A helical minibinder against a Burkholderiales response regulator

The starting design was a 66-residue minibinder that laid its first and third helices against a response regulator from Burkholderiales. The effects on binding described here were estimated from computed structures, and none has been tested at the bench.

The target sequence: MLRVVIIDGNAISRALLHTVLTEGGHQVIGDSNTSPSNVAKMIGLDPQLVCVDVAYADDGWALVDEIRTALPKAIICMVSGKFEAATIEEGATKHGVHGFIAKPFKGATVMAIIRNAILKVVRKQQAKLDTQDAANGENAGEAPESGAEGDAGQ

The starting binder: MSPRERAEALLDAAVDFYKEIEEAASEELYERLRRFYRENRDEIVGNAGLARIFRAMFQEMARRLQ

On the binder's first helix, Val15 and Lys19 rested on the target's loop residue Pro104, and Glu22 hydrogen-bonded to its Asn10. The binder's Tyr18 and Ile21, with Ala56, Met57 and Glu60 from the third helix, surrounded Ile12 on a target helix. Binder residues Gly49, Arg52 and Ile53 met that helix farther along, from Ala15 to Thr19. A script chose the swaps, making each mutant from the best binder so far, which I'll call the working design.

We began with V15L, K19A and G49K. Val15 and Lys19 had touched the target's Pro104, and the backbone of Gly49 had hydrogen-bonded to its Thr19. This mutant was predicted to bind more strongly and became the working design. Leu15 now reached the target's Leu16 and Phe105, Ala19 kept Pro104, and Lys49 lay along Thr19 and Thr22. Elsewhere, the binder's Leu11 and Tyr18 picked up target Thr19 and Ser13 respectively, its Asp16 formed a salt bridge with Lys106, and its Arg52 left His18. Better hydrophobic coverage may have helped, though no swap can claim the gain alone.

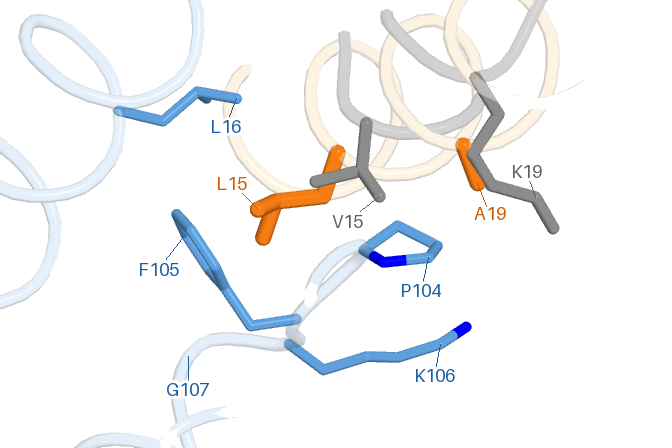
V15L and K19A near target Leu16, Pro104 and Phe105, with old side chains gray, new ones orange and target residues blue. Only one of the repeated predictions is pictured each time, with dashes for its possible hydrogen bonds; the discussion ignores those that don't recur across predictions.

Next came A14L, L15P and E60R. Ala14 had grazed the target's Leu16, Leu15 had packed against Leu16 and Phe105, and Glu60 against Ile12. Predicted affinity was far lower than for the working design, and no reliable pose emerged. Proline is the natural suspect, since it lacks the backbone hydrogen that a helix needs.

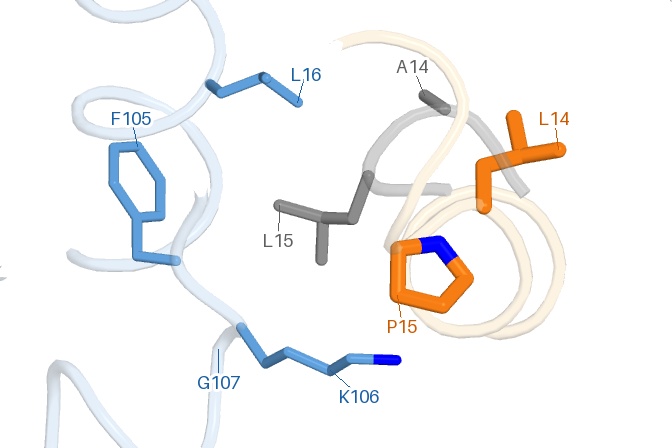
L15P and A14L, overlaid on the earlier pose, near target Leu16 and Phe105.

Y18F and A19V changed Tyr18, which spanned the target's Ile12, Ser13, Leu16 and Lys103 through Phe105, and Ala19, which sat on Pro104. The pair likely disfavored complex formation strongly, and the binder's placement became uncertain. The tyrosine hydroxyl may have mattered, or branched valine may have fitted poorly in a helix pressed against the loop.

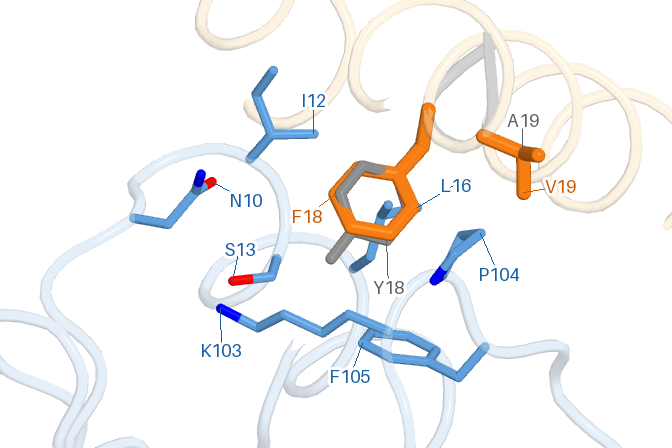
Y18F and A19V, overlaid on the earlier pose, among target Ile12, Leu16, Pro104 and Phe105.

With L11I, A19K and K49R, the old residues had touched the target's Thr19, its Pro104, and its Thr19 and Thr22, respectively. Binding was expected to be much weaker. All those contacts survived, and Arg49 added a salt bridge to the target's Glu23, but binder Asp16 lost its bridge to Lys106. Perhaps the restored Lys19 repelled that target lysine. An extra ion pair, we see, did not guarantee a better prediction.

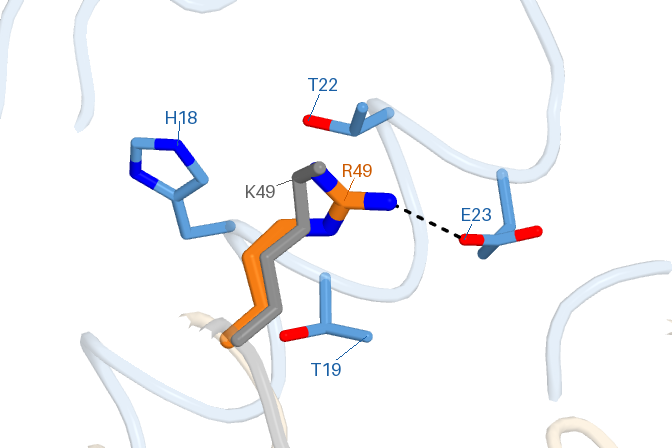
K49R beside target Thr19, Thr22 and Glu23.

A56S and E60L replaced Ala56, which lay against the target's Ala11 and Ile12, and Glu60, also on Ile12. Computed affinity fell steeply, with no dependable pose. Serine may have been too polar for that snug spot, or leucine a poor substitute for the acid.

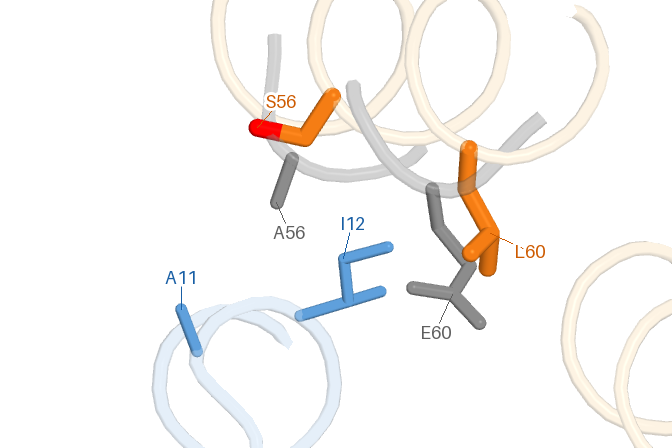
A56S and E60L beside target Ala11 and Ile12.

D16Y, A19L and E22D altered the residues facing the target's Lys106, Pro104 and Asn10, through a salt bridge, packing and a hydrogen bond in turn. Together they likely worked heavily against complex formation, and the model could not settle on an arrangement. Tyrosine cannot form that salt bridge, and leucine may have crowded the loop.

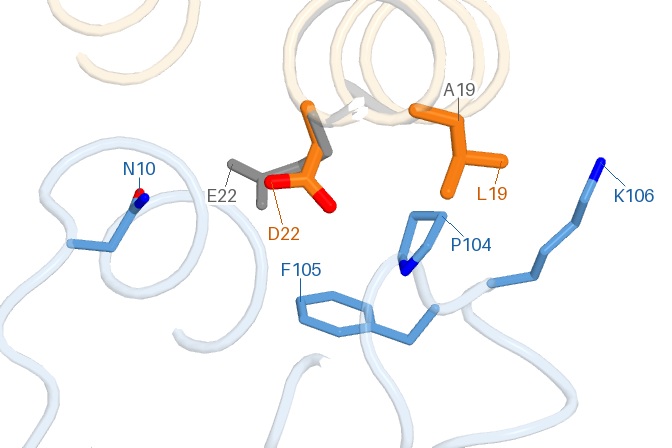
E22D and A19L, overlaid on the earlier pose, near target Asn10, Pro104 and Lys106.

On the third helix we had K49N, R52H and A56K. Lys49 had covered the target's Thr19 and Thr22, and Ala56 its Ala11 and Ile12. Arg52 had rested on target Ala15 and paired with Asp31, despite the like charge of Arg14 nearby. Much weaker binding was predicted, without a trustworthy pose. Histidine probably could not reach Asp31, while lysine brought bulk and charge to a nonpolar patch.

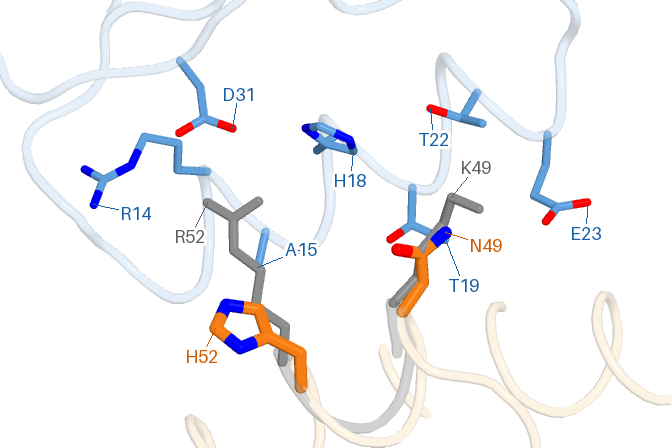
K49N and R52H near target Arg14, Thr19, Thr22 and Asp31.

A19L and R52Y changed the binder's contact with target Pro104 and the arginine that touched Ala15 and Asp31. Modelled affinity was far lower, and the docking was unresolved. Tyrosine removed the repulsion from target Arg14 but also the charge that paired with Asp31, possibly a poor trade, though Leu19 could equally have been responsible.

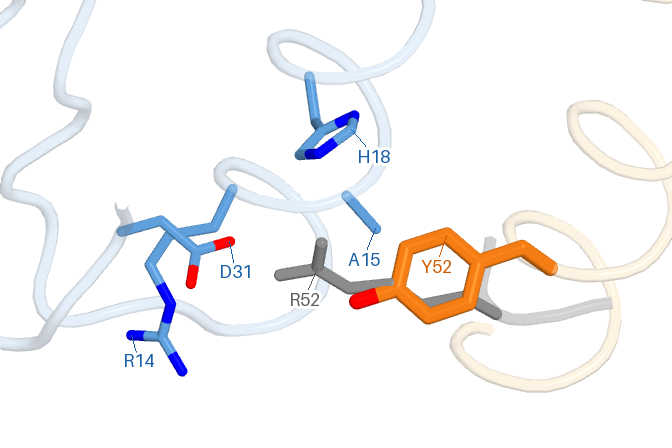
R52Y near target Arg14, Ala15, His18 and Asp31.

K49E, R52Q and A56Q revisited the positions over the target's Thr19 and Thr22, its Ala15 and Asp31, and its Ala11 and Ile12. They likely made complex formation much less favorable, and no convincing pose appeared. Losing two positive charges near the target's acidic Glu23 and Asp31 was one plausible cause, and enlarging Ala56 another.

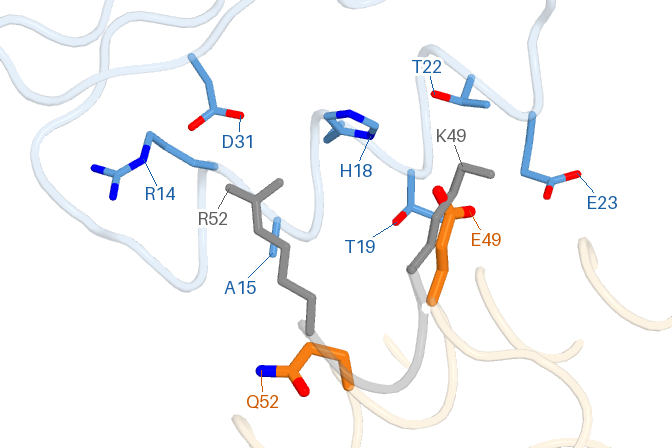
K49E and R52Q near target Thr19, Thr22, Glu23 and Asp31.

Then came Q59D and E60D. Gln59 had no lasting contact with the target, and Glu60 leaned on its Ile12. The mutant was expected to bind more strongly, so both swaps were carried forward. Asp60 still touched Ile12, Asp59 made no regular contact, and binder Glu22 lost its hydrogen bond to target Asn10. These contacts did not explain the gain, but that bond was evidently dispensable in the model.

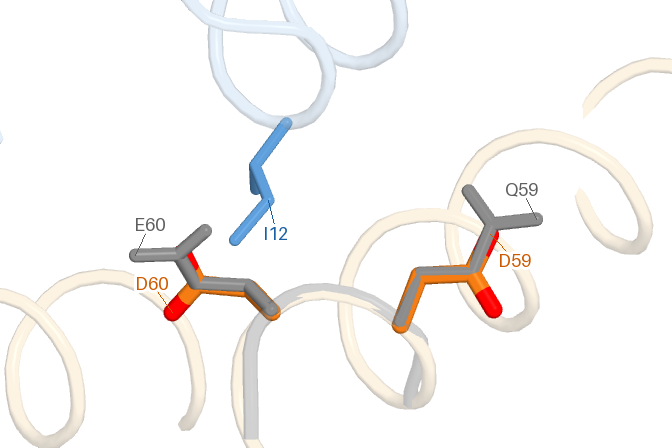
E60D and Q59D near target Ile12.

D12E on the first helix, with Y30L and D42R on the second, changed residues that had no persistent target contact. Predicted affinity was higher, and this became the working design. The new side chains also stayed off the target. Any benefit was presumably indirect, perhaps because glutamate, leucine and arginine all favor helices more than the residues they replaced.

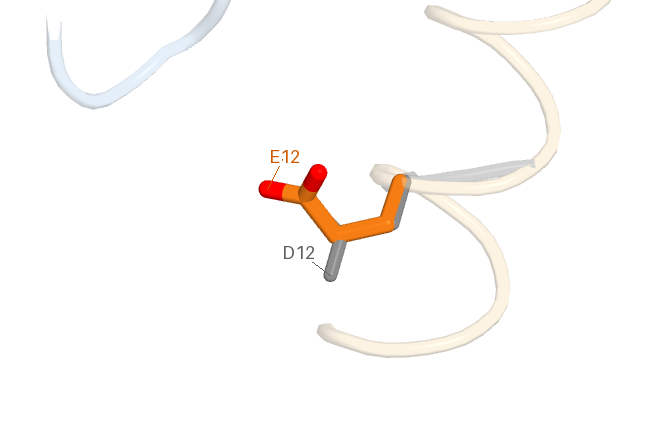
D12E on the binder, with no target residue close enough to draw.

D16Q and A56L replaced the partner of the target's Lys106 and the alanine on its Ala11 and Ile12. The pair likely disfavored the complex by a wide margin. Gln16 lost hold of the target, and although Leu56 kept both neighbors, binder Tyr18 came off Pro104 and Phe105, and binder Ile21 off Ile12. A larger side chain may have levered the binder away just as its salt bridge disappeared.

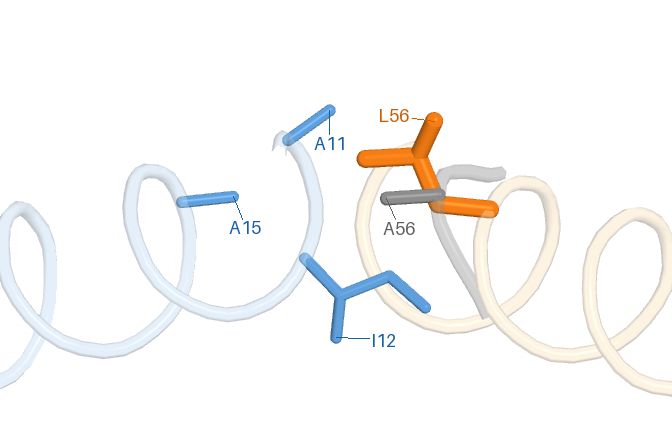
A56L against target Ala11, Ile12 and Ala15.

In the mutant with P3A, L15F and D60E, Pro3 had been clear of the target, Leu15 had by now been touching its Leu16, Val20 and Phe105, and Asp60 its Ile12. Expected binding was on par with the working design, which stayed in place. Phe15 extended to the target's Lys106 and Gly107, Glu60 kept Ile12, Ala3 remained clear, and binder Glu22 regained Asn10. There seemed to be room for an aromatic ring, but the added contacts brought no net gain.

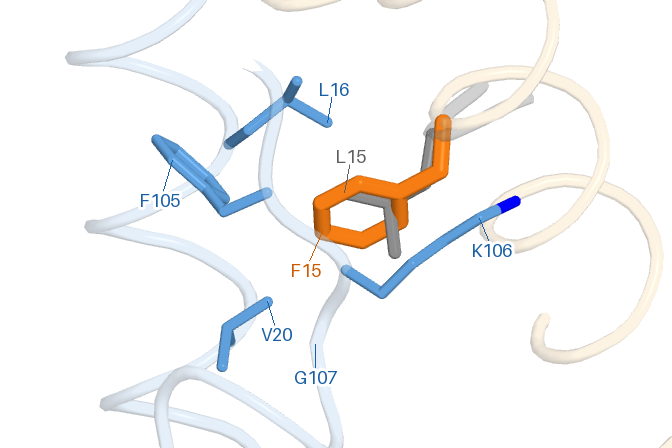
L15F among target Leu16, Val20, Phe105, Lys106 and Gly107.

A14Y, D16Q and E22W changed residues that had, in order, brushed the target's Leu16, paired with its Lys106 and rested on its Pro104. Computed affinity dropped sharply, and the pose was indeterminate. Two large rings may have overfilled the interface, and the salt-bridging acid was gone again.

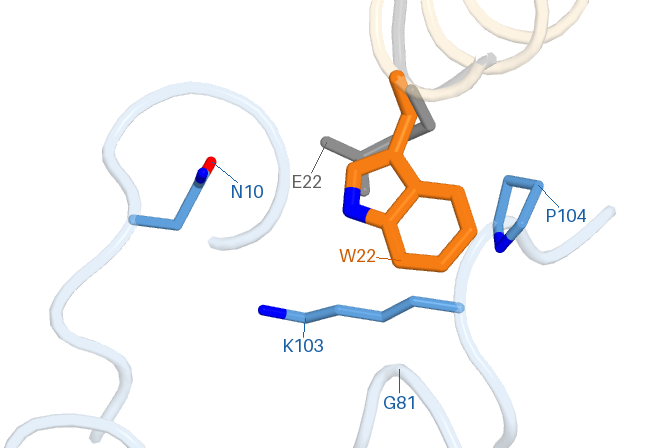
E22W, overlaid on the earlier pose, near target Asn10, Lys103 and Pro104.

L11M and E22K replaced Leu11, on the target's Thr19 and Val20, and Glu22, on its Pro104. They likely hindered complex formation severely, leaving no credible pose. Lysine placed a positive charge near the target's Lys103, and flexible methionine may have packed less firmly than leucine.

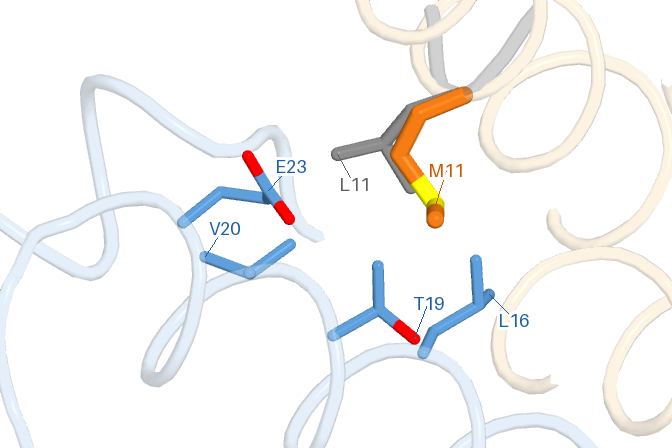
L11M, overlaid on the earlier pose, near target Leu16, Thr19 and Val20.

For L11D, I53M and A56V, Leu11 had covered the target's Thr19 and Val20, Ile53 its Ala15, Leu16 and Thr19, and Ala56 its Ala11 and Ile12. Far weaker binding was predicted, and the binder could not be placed with assurance. Putting aspartate on a largely nonpolar surface was probably costly, and the other swaps may have disturbed a close fit.

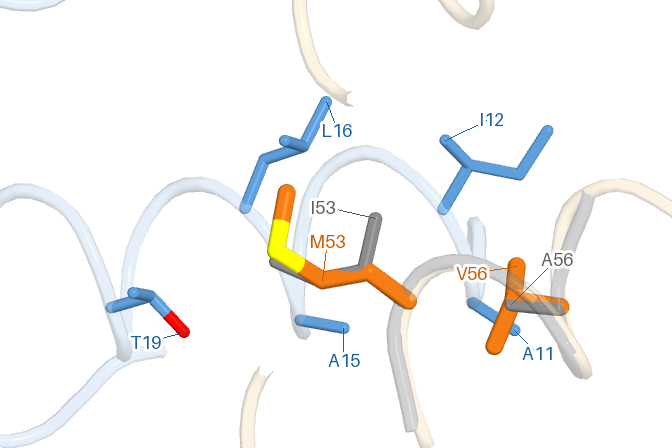
A56V and I53M, overlaid on the earlier pose, along target Ala11, Ile12, Ala15, Leu16 and Thr19.

L15E, R52K and A56I changed the leucine on the target's Leu16, Val20 and Phe105, the arginine on its Ala15 and Asp31, and the alanine on its Ala11 and Ile12. Modelled affinity was much lower. Glu15 only skimmed target Leu16, Phe105 and Lys106, and Lys52 held no stable contact. Ile56 kept its neighbors, while binder Ile21 lost Ile12 and binder Glu22 recovered Asn10. A charge in the hydrophobic patch likely hurt, and lysine apparently could not stand in for arginine here.

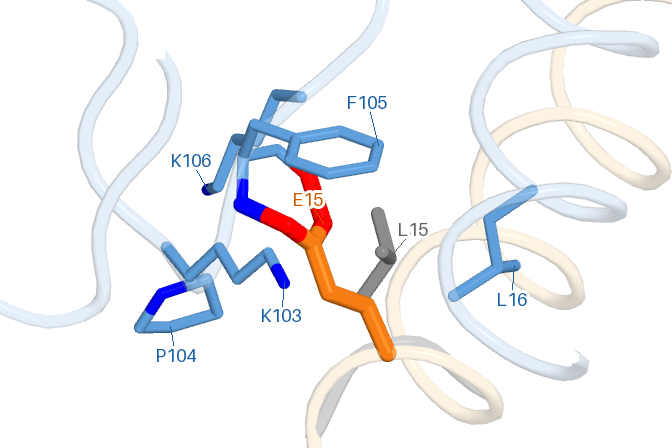
L15E near target Leu16, Phe105 and Lys106, with the old binder laid onto the new pose.

The best design overall therefore combined V15L, K19A and G49K with Q59D and E60D, and with D12E, Y30L and D42R. It was predicted to bind far better than the start, with a confidently modelled interface.

Its sequence: MSPRERAEALLEAALDFYAEIEEAASEELLERLRRFYRENRREIVGNAKLARIFRAMFDDMARRLQ

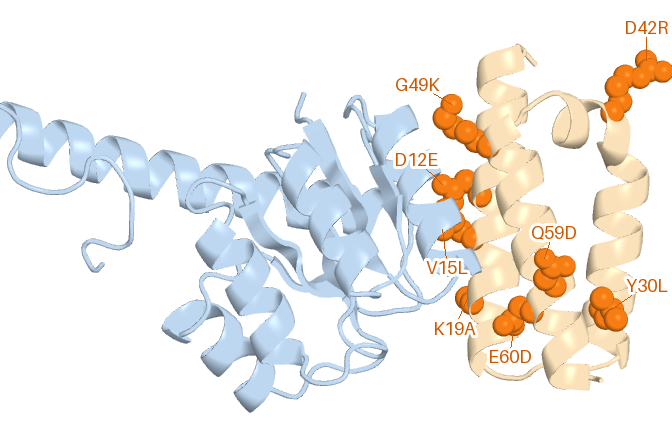
The whole final complex, with the target pale blue, the binder pale orange and side chains that differ from the start as orange spheres.

So what did this target want? Since swaps always came in groups, the lesson at each position is an inference. The predictions favored hydrophobic cover for the target's helix and adjoining loop: binder Leu11 on Thr19 and Val20, leucine or phenylalanine at binder position 15 on Leu16 and Phe105, and binder Ile53 on Ala15, Leu16 and Thr19. The binder's Tyr18 spanned helix and loop, and its Ile21 and Met57 helped enclose target Ile12. Alanine was favored at binder positions 19 and 56, facing target Pro104 and Ile12 respectively.

Around that core, the predictions favored binder Asp16 opposite target Lys106, binder Arg52 opposite Asp31, binder Lys49 along Thr19 and Thr22, and acids at binder positions 22 and 60. They argued against proline within the first helix, charge at binder positions 11 and 15, extra bulk at 19 and 56, and giving up either salt bridge.